User: The target is a hemolysin-type calcium-binding protein from Nitrosomonas: MDTLIDHDSAPGNVDAVRFLPGISADQIWFQRAGNNLEASVIGTLDKVVIDDWYLGSVNHIERFKTSDGLTLRDWQVDDLVNAMADFALPDLGETMLPPDYASILSATIASHWG

The starting antibody Fv, numbered sequentially along each chain (H: heavy, L: light): VH: QVQLQESGPGLVKPSETLSLTCTVSGGPVIDDDYKLGWIRQPPGKGLEWIGSIYANGNILYNPSLKSRVTISVDTSKNQFSLKMNSMTAADTAVYYCARSPIYDPSYSRRRPTKIEDYWGQGTLVTVSS VL: QSALTQPPSVSGAPGQRVAISCTGSSANIGAGSFVHWYQQLPRTAPKLLIYGINIRASGVPDRFSGSQSGTSASLVITGLQPEDEADYFCQSFDLITFSYVFGTGTKVTVL

Predicted structure:
């Protein structure tokens, strides 16, 4: 599954990452990697790296969007990073949240994507 | 085998900054399967989590302490540290460093070696004039 | 913010069953966050006993078991032994504050 980035870093413009059809909000894994944010499609090697996310809000992508119409705002991202921090990244080939991850994370994911 | 040892002052004056260091031996301070944490226990009382730092650099802090706490890692010395500003008598406690497993269900995908945590022996920090 | 609630003490004779309750809120245990259990022997650091819902840490006897349901969790010790006399703490993760919260602690006394 591929992702498409529509990026404009000029002040006052809206930056967005858009996920292709077939990628739902509960398949998108957020984690910190040094100073960067990573948004991964679980079970795959597909990821988006947002350089220097943790160095300042000027480096943020303002929105993440699914094709079925859900949006996550940049100020909501850290909640998901923090909720997911204590879990190992799901293995390659497992493209759905494991049941035990889902039982814990699904409500937080659903409440943040709107 | 991995071992942790706290070091730092046992006595801190009110309003001063506490600085503690945890030295890790028998393995690297950074390990993707573990998080590093600081926990304290006032004498005769229960445990209070202060904060944790993850291998990827993410840090979580106890919200009631967050404004005055910093946790950091020095990989060149194989250590991690706690800095706590504005100490008061209420901060008198035994301070522990700990290395705890993150949740990894991969025992169906890869076998975990052991489910085990590692704690220092604890260091009493007294806040007194 | 408050600790998870545990009874201050429980007791039992050798060979008996004791249970330790741990009550949280809809933000932690009730949200499905795993409950971990720690044992603290006198004058020692705590040690992980139960990881996740009911996975025993390395070297922990099978007489220790954990469960959770709703906003509560339980640690059960069957076949109580004199060496089980210790303080026991639950811990969970709060999904509103993104913080670990320990229980108030329970002293187990072996009669």
């Amino acid at each position: 599954m591929d992702t498409l980035i529509d990026h404009d870093s000029a002040p006052g413009n809206v930056d967005a990452v858009r996920f292709l059809p077939g990628i739902s909000a509960d398949q998108i894994w957020f984690q910190r990697a040094g100073n960067n944010l990573e948004a991964s499609v679980i079970g795959t090697l597909d990821k988006v790296v947002i350089d220097d996310w943790y160095l300042g809000s000027v480096n943020h992508i303002e929105r993440f969007k699914t094709s079925d119409g859900l949006t996550l705002r940049d100020w909501q991202v850290d909640d998901l990073v923090n909720a997911m921090a204590d879990f190992a990244l799901p293995d390659l080939g497992e493209t759905m949240l494991p049941p035990d991850y889902a039982s814990i994370l699904s409500a937080t994911i659903a409440s943040h994507w709107g | 085998q991995v071992q942790l040892q706290e070091s730092g002052p046992g006595l801190v004056k009110p309003s001063e900054t506490l600085s503690l260091t945890c030295t890790v031996s028998g393995g690297p301070v950074i390990d993707d399967d573990y998080k590093l944490g600081w926990i304290r226990q006032p004498p005769g009382k229960g445990l209070e989590w202060i904060g944790s730092i993850y291998a990827n650099g993410n840090i979580l802090y106890n919200p009631s302490l967050k404004s005055r706490v910093t946790i950091s890692v020095d990989t060149s010395k194989n250590q991690f540290s706690l800095k706590m500003n504005s100490m008061t008598a209420a901060d008198t406690a035994v301070y522990y460093c700990a290395r705890s497993p993150i949740y990894d269900p991969s025992y169906s995908r890869r076998r975990p070696t052991k489910i085990e945590d590692y704690w220092g022996q604890g260091t009493l920090v007294t806040v007194s004039s | 913010q408050s600790a998870l609630t545990q009874p201050p003490s429980v007791s039992g004779a050798p060979g008996q069953r004791v249970a330790i309750s741990c009550t949280g809120s809809s933000a932690n245990i009730g949200a499905g966050s795993f409950v971990h259990w720690y044992q603290q022997l006198p004058r020692t650091a705590p040690k992980l006993l139960i990881y996740g819902i009911n996975i025993r840490a390395s070297g922990v006897p099978d007489r220790f078991s954990g469960s959770q349901s709703g906003t509560s969790a339980s640690l059960v010790i069957t076949g109580l032994q004199p060496e089980d006399e210790a303080d026991y703490f639950c811990q969970s993760f709060d999904l509103i504050t993104f913080s670990y919260v320990f229980g108030t602690g329970t002293k187990v006394t072996v009669l």

Model: All structures and binding outcomes here are computed predictions, not measurements.

User: The first step pairs H:G57R with L:L95I. H:Gly57 in CDR-H2 grazes target Arg32, and L:Leu95 in CDR-L3 rests against target Ile104. I can only afford predicted improvements. Does this qualify?

Model: It doesn't; predicted binding drops sharply. No reliable pose emerges. Arginine beside target Arg32 might be repelled, but neither substitution is tested alone.

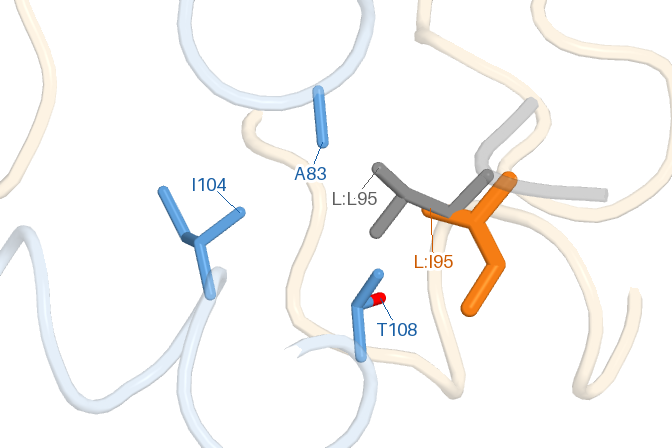
L:L95I overlaid near target Ala83, Ile104 and Thr108, with old side chains gray, new ones orange and target residues blue. The close-ups each come from a single predicted structure, whose polar contacts are dashed; a bond that most other predictions lack is treated as absent in the text.

User: H:Ser108 in CDR-H3 has no steady target contact. Is the binder predicted to be worse after H:S108R?

Model: No, it is predicted to bind better and becomes the current lead. The arginine just reaches target Asp100, suggesting a favorable charge attraction.

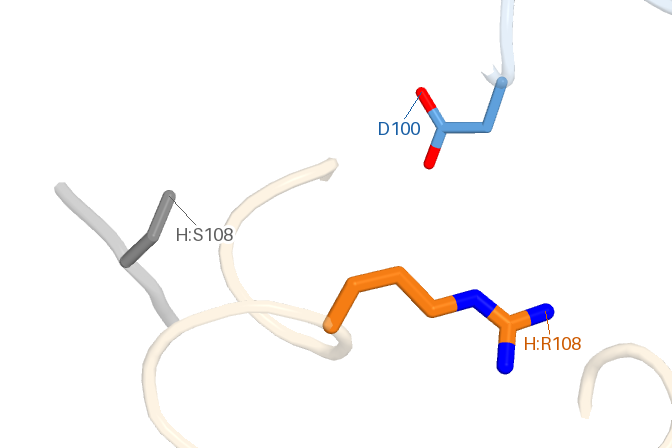
H:S108R overlaid near target Asp100.

User: H:Tyr54 contacts target Ala85 and hydrogen-bonds to Asp86; H:Asn58 contacts Arg32 and hydrogen-bonds to Asn82. H:Pro105 lies against Tyr101, and L:Leu95 now skims Ala83, Ile104 and Thr108. Would H:Y54V, H:N58P, H:P105K and L:L95T compromise the hold?

Model: Yes, severely, the prediction suggests. The placement becomes uncertain. Valine and proline cannot supply those side-chain hydrogen bonds, though any of the substitutions could be responsible.

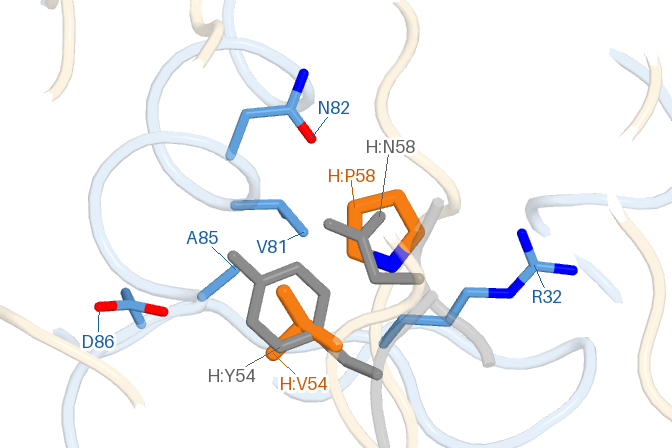
H:Y54V and H:N58P overlaid near target Arg32, Val81, Asn82, Ala85 and Asp86.

User: L:Ser33 in CDR-L1 brushes target Ile104, while L:Phe98 in CDR-L3 covers helical Asp79, Asn82 and Ala83. Do L:S33D and L:F98Q improve on the current lead?

Model: No, predicted binding declines steeply, with no dependable pose. Losing the ring, or putting a charge beside hydrophobic Ile104, could explain it.

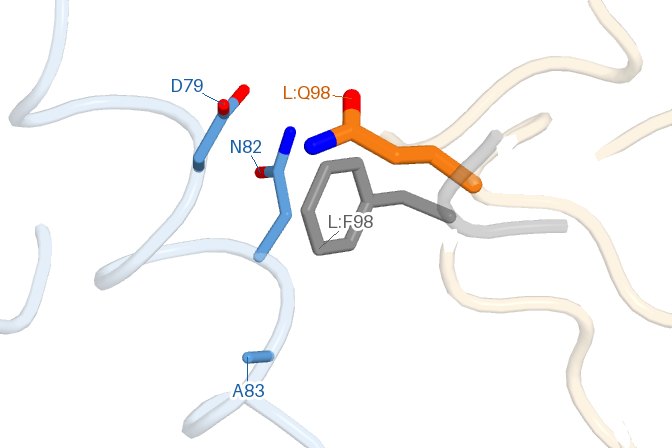
L:F98Q overlaid near target Asp79, Asn82 and Ala83.

User: H:Asp31 in CDR-H1 has no steady contact, and H:Arg109 in CDR-H3 lightly touches target Asp91 and Glu94. Rate H:D31S with H:R109S: helps, hurts, or neutral?

Model: Hurts, badly, in the prediction. The complex is unresolved. Attraction to the acidic pair may be lost, but such faint contacts hardly explain the drop.

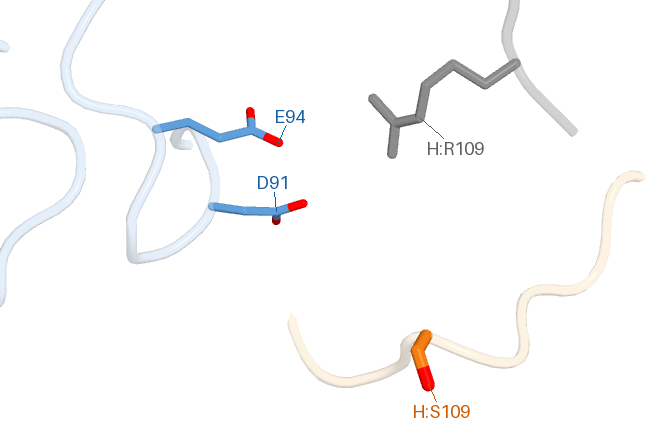
H:R109S overlaid near target Asp91 and Glu94.

User: H:Tyr103 in CDR-H3 makes backbone hydrogen bonds with target Asp86 and Ala88, contacts Phe87, Asp100 and Tyr101, and hydrogen-bonds to Asp100. L:Phe93 in CDR-L3 grazes Asn82. Do H:Y103D and L:F93Y earn a place in my budget?

Model: They don't; predicted binding goes down. L:Tyr93 gains a hydrogen bond to the Asn82 backbone. H:Asp103 keeps a backbone bond to Asp86 but loses the ring's contacts and brings like charges together, which probably outweighs that gain.

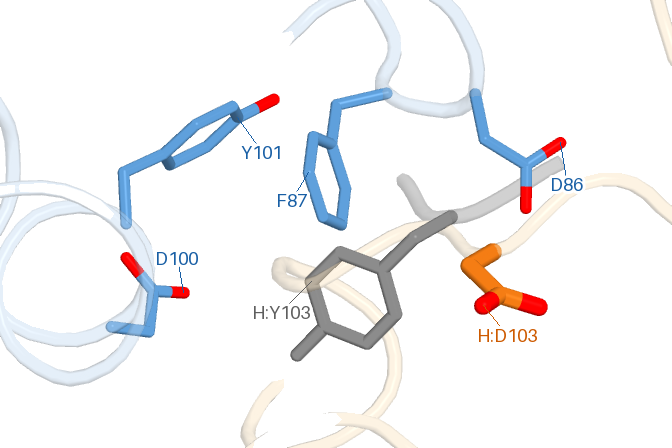
H:Y103D near target Asp86, Phe87, Asp100 and Tyr101.

User: L:Phe93 still grazes target Asn82, and L:Tyr100 hydrogen-bonds to Asp86. Is binding worse than the current lead's after L:F93K and L:Y100R?

Model: No, predicted binding is better, and both carry forward. L:Lys93 hydrogen-bonds to the Asn82 backbone and forms a salt bridge with Asp86, while L:Arg100 has no steady contact. The lysine's charge pairing is the plausible gain, although it is not isolated.

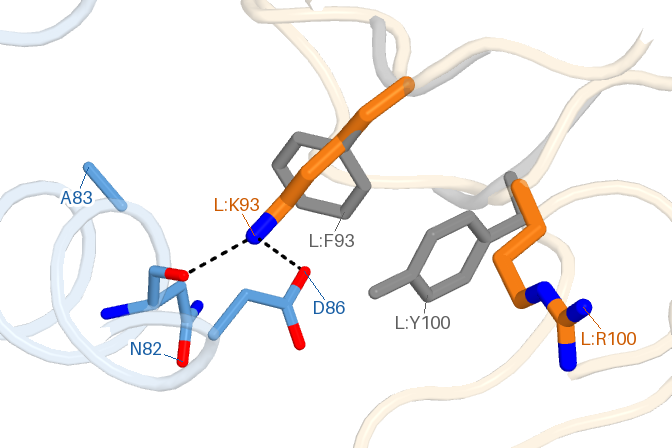
L:F93K and L:Y100R near target Asn82, Ala83 and Asp86.

User: In CDR-H3, H:Asp104 sits against target Ala88, while H:Ser106 and H:Arg111 lack steady contacts. L:Lys93 holds Asn82 and Asp86. Would H:D104S, H:S106K, H:R111P and L:K93F loosen the grip?

Model: Yes, a much weaker grip is predicted, without a trustworthy pose. Phenylalanine cannot form the salt bridge, and proline may distort CDR-H3; their effects cannot be separated.

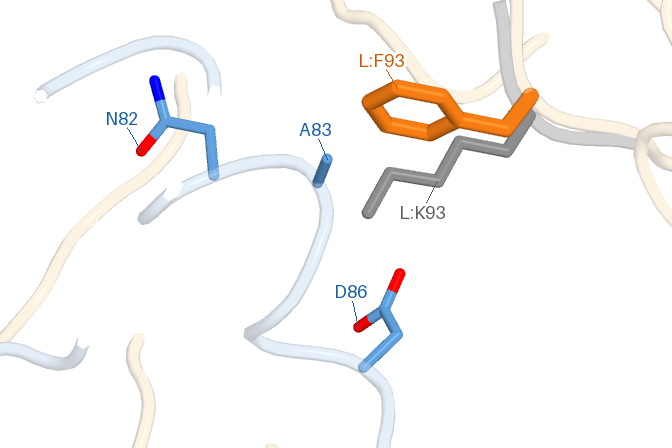
L:K93F overlaid near target Asn82, Ala83 and Asp86.

User: H:Tyr103 spans the target's Asp86 loop and Asp100 helix, H:Asp104 contacts Ala88, H:Pro105 meets Pro98 and Tyr101, and L:Phe98 covers Asp79, Asn82 and Ala83. Do H:Y103F, H:D104T, H:P105G and L:F98L improve on the current lead?

Model: No, predicted binding declines greatly, and the docking is uncertain. Possible causes include losing the hydroxyl that can bond to Asp100, a floppier CDR-H3, and less coverage from leucine.

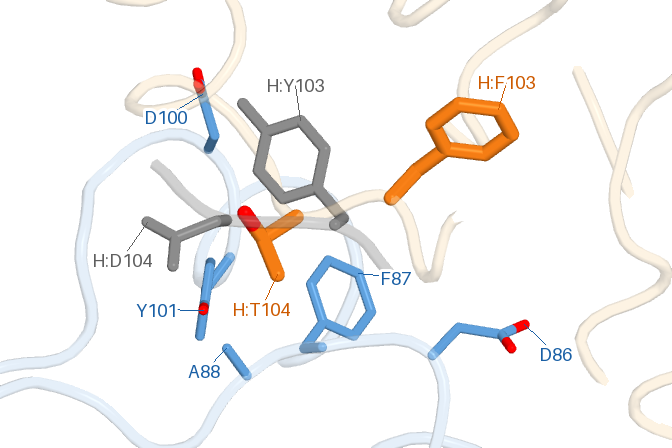
H:Y103F and H:D104T overlaid near target Asp86, Phe87, Ala88, Asp100 and Tyr101.

User: In the current lead, H:Arg108 forms a salt bridge with target Asp100. How does H:R108Y rate?

Model: It hurts predicted binding. Tyrosine, like the original serine, finds no steady contact, so a long, positive side chain seems to be what counts here.

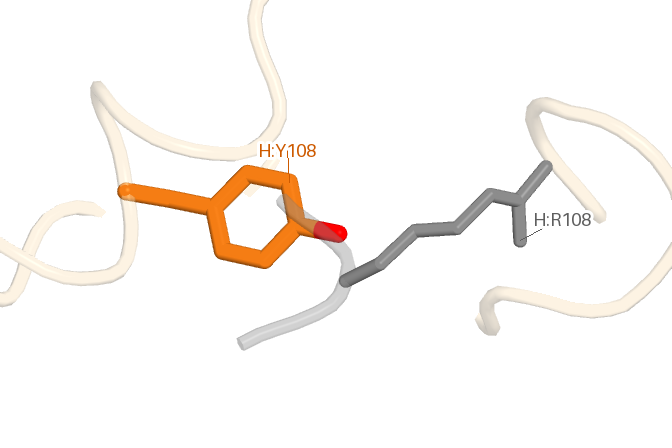
H:R108Y overlaid, with no target residue close enough to draw.

User: H:Tyr103 bonds to target Asp86, Ala88 and Asp100, and H:Pro105 rests on Pro98 and Tyr101. Do H:Y103V and H:P105M qualify as an improvement?

Model: They don't; predicted binding falls a long way. H:Val103 has no steady contact, H:Met105 lies against Phe87 instead, and the H:Arg108 salt bridge disappears. New contacts from H:Gly57 and H:Arg109 apparently cannot compensate for a displaced CDR-H3.

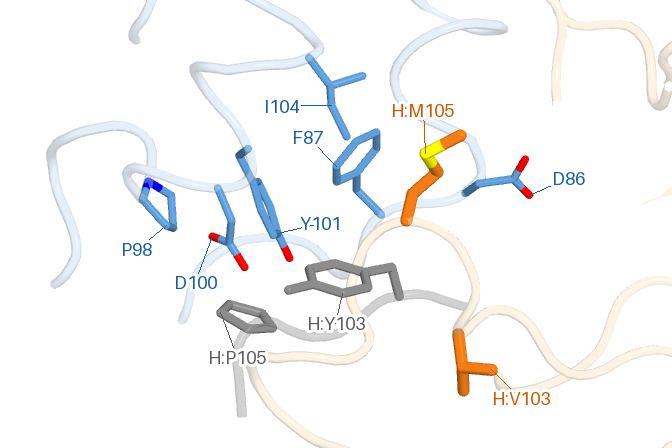
H:Y103V and H:P105M near target Asp86, Phe87, Pro98, Asp100, Tyr101 and Ile104.

User: L:Phe98 lies across target Asp79, Asn82 and Ala83. Is the binder worse after L:F98G alone?

Model: Yes, it is predicted to bind far worse. Glycine makes no steady contact, suggesting that the ring's broad surface is a major anchor.

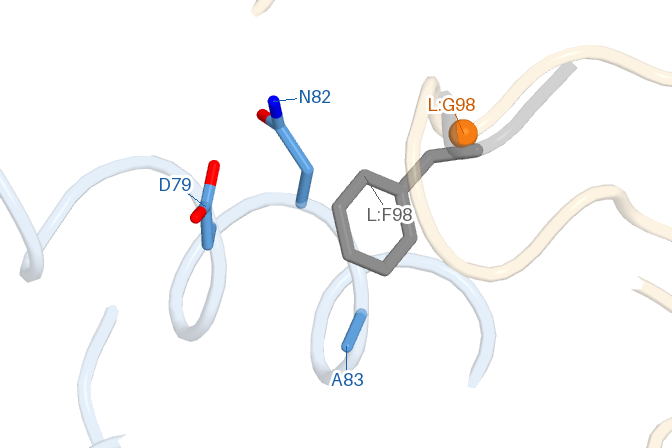
L:F98G near target Asp79, Asn82 and Ala83.

User: Would L:F98K, replacing that same ring beside target Asp79, compromise the hold?

Model: Yes, the predicted hold is far weaker, and no convincing pose forms. Despite the nearby acid, this site seems to favor aromatic packing over positive charge.

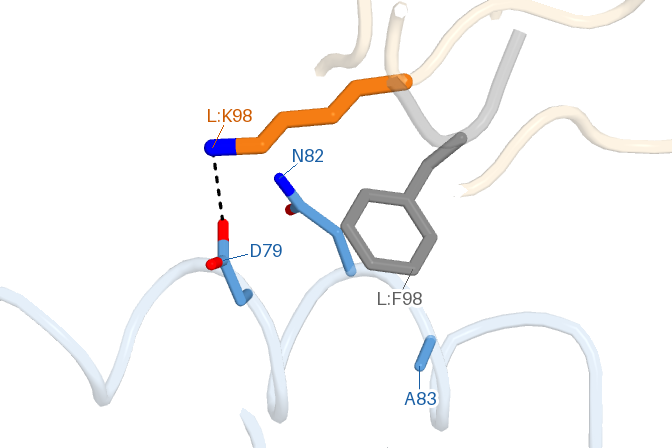
L:F98K near target Asp79, Asn82 and Ala83.

User: H:Asn58 in CDR-H2 contacts target Arg32 and hydrogen-bonds to Asn82. H:Asp32, H:Thr113 and L:Arg100 have no steady contacts. Do H:D32S, H:N58L, H:T113I and L:R100H improve on the current lead?

Model: Yes, predicted binding improves, and all four carry forward. H:Leu58 trades the hydrogen bond for packing against Val81 while keeping Arg32. L:His100 brushes Asp86, and the other two remain without steady contacts. Hydrophobic packing may explain the gain, but no substitution can be credited alone.

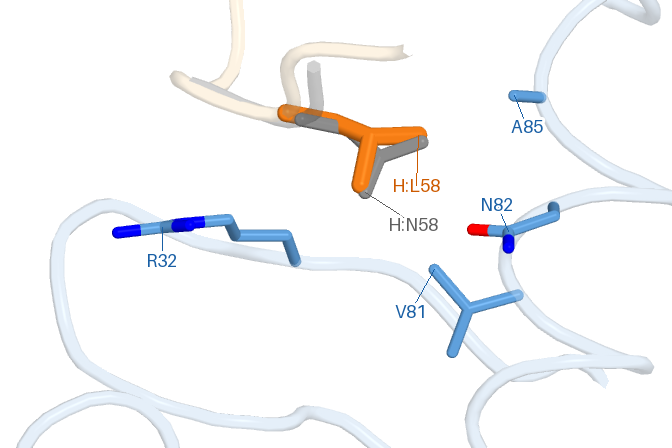
H:N58L near target Arg32, Val81, Asn82 and Ala85.

User: H:Asp33 and H:Arg110 lack steady contacts, H:Arg108 pairs with target Asp100, and L:Lys93 bonds to Asn82 and Asp86. Rate H:D33N, H:R108S, H:R110S and L:K93F together.

Model: They hurt predicted binding heavily. The new heavy-chain residues make no steady contacts, and L:Phe93 only skims Asn82. Losing both salt bridges is the likely cause.

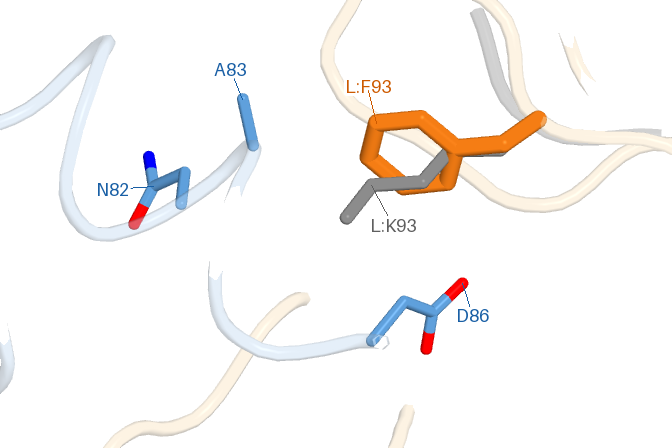
L:K93F near target Asn82, Ala83 and Asp86.

User: Which design is best overall, and what does this target want?

Model: The best carries H:D32S, H:N58L, H:S108R, H:T113I, L:F93K and L:Y100H, and is predicted to bind far better than the start: VH: QVQLQESGPGLVKPSETLSLTCTVSGGPVIDSDYKLGWIRQPPGKGLEWIGSIYANGLILYNPSLKSRVTISVDTSKNQFSLKMNSMTAADTAVYYCARSPIYDPSYRRRRPIKIEDYWGQGTLVTVSS VL: QSALTQPPSVSGAPGQRVAISCTGSSANIGAGSFVHWYQQLPRTAPKLLIYGINIRASGVPDRFSGSQSGTSASLVITGLQPEDEADYFCQSKDLITFSHVFGTGTKVTVL

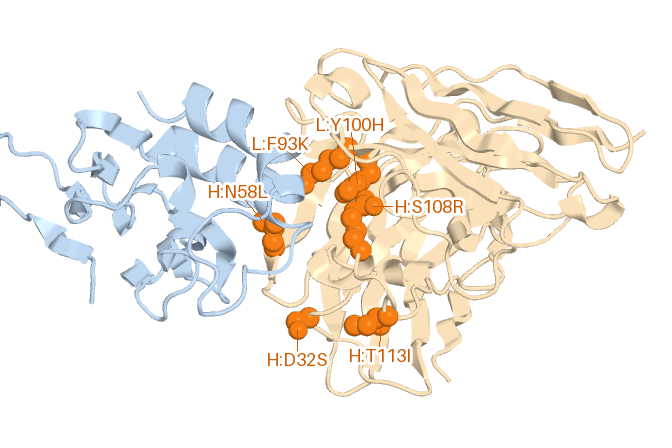
The final complex, with the target pale blue, the binder pale orange and side chains that differ from the start as orange spheres.

The predictions favor positive side chains that reach specific target acids: H:Lys35 and L:Lys93 at Asp86, and H:Arg108 at Asp100. They also favor aromatic anchors, with L:Phe98 on the helix at Asp79, Asn82 and Ala83, H:Tyr54 at Ala85 and Asp86, and H:Tyr103 linking the Asp86 loop to Asp100 and Tyr101.

Around these, the model places H:Asn56 in hydrogen bonds with the target backbone at Arg32 and Gly34. Nonpolar packing comes from H:Leu58 at Val81, H:Ile102 at Phe87 and Ala88, and H:Pro105 at Pro98 and Tyr101.

The predictions argue against replacing L:Phe98, even with lysine, or removing the charge of H:Arg108. With less certainty, since those substitutions come in groups, they also discourage losing L:Lys93, altering H:Tyr103 or H:Pro105, and placing an acid beside target Asp86.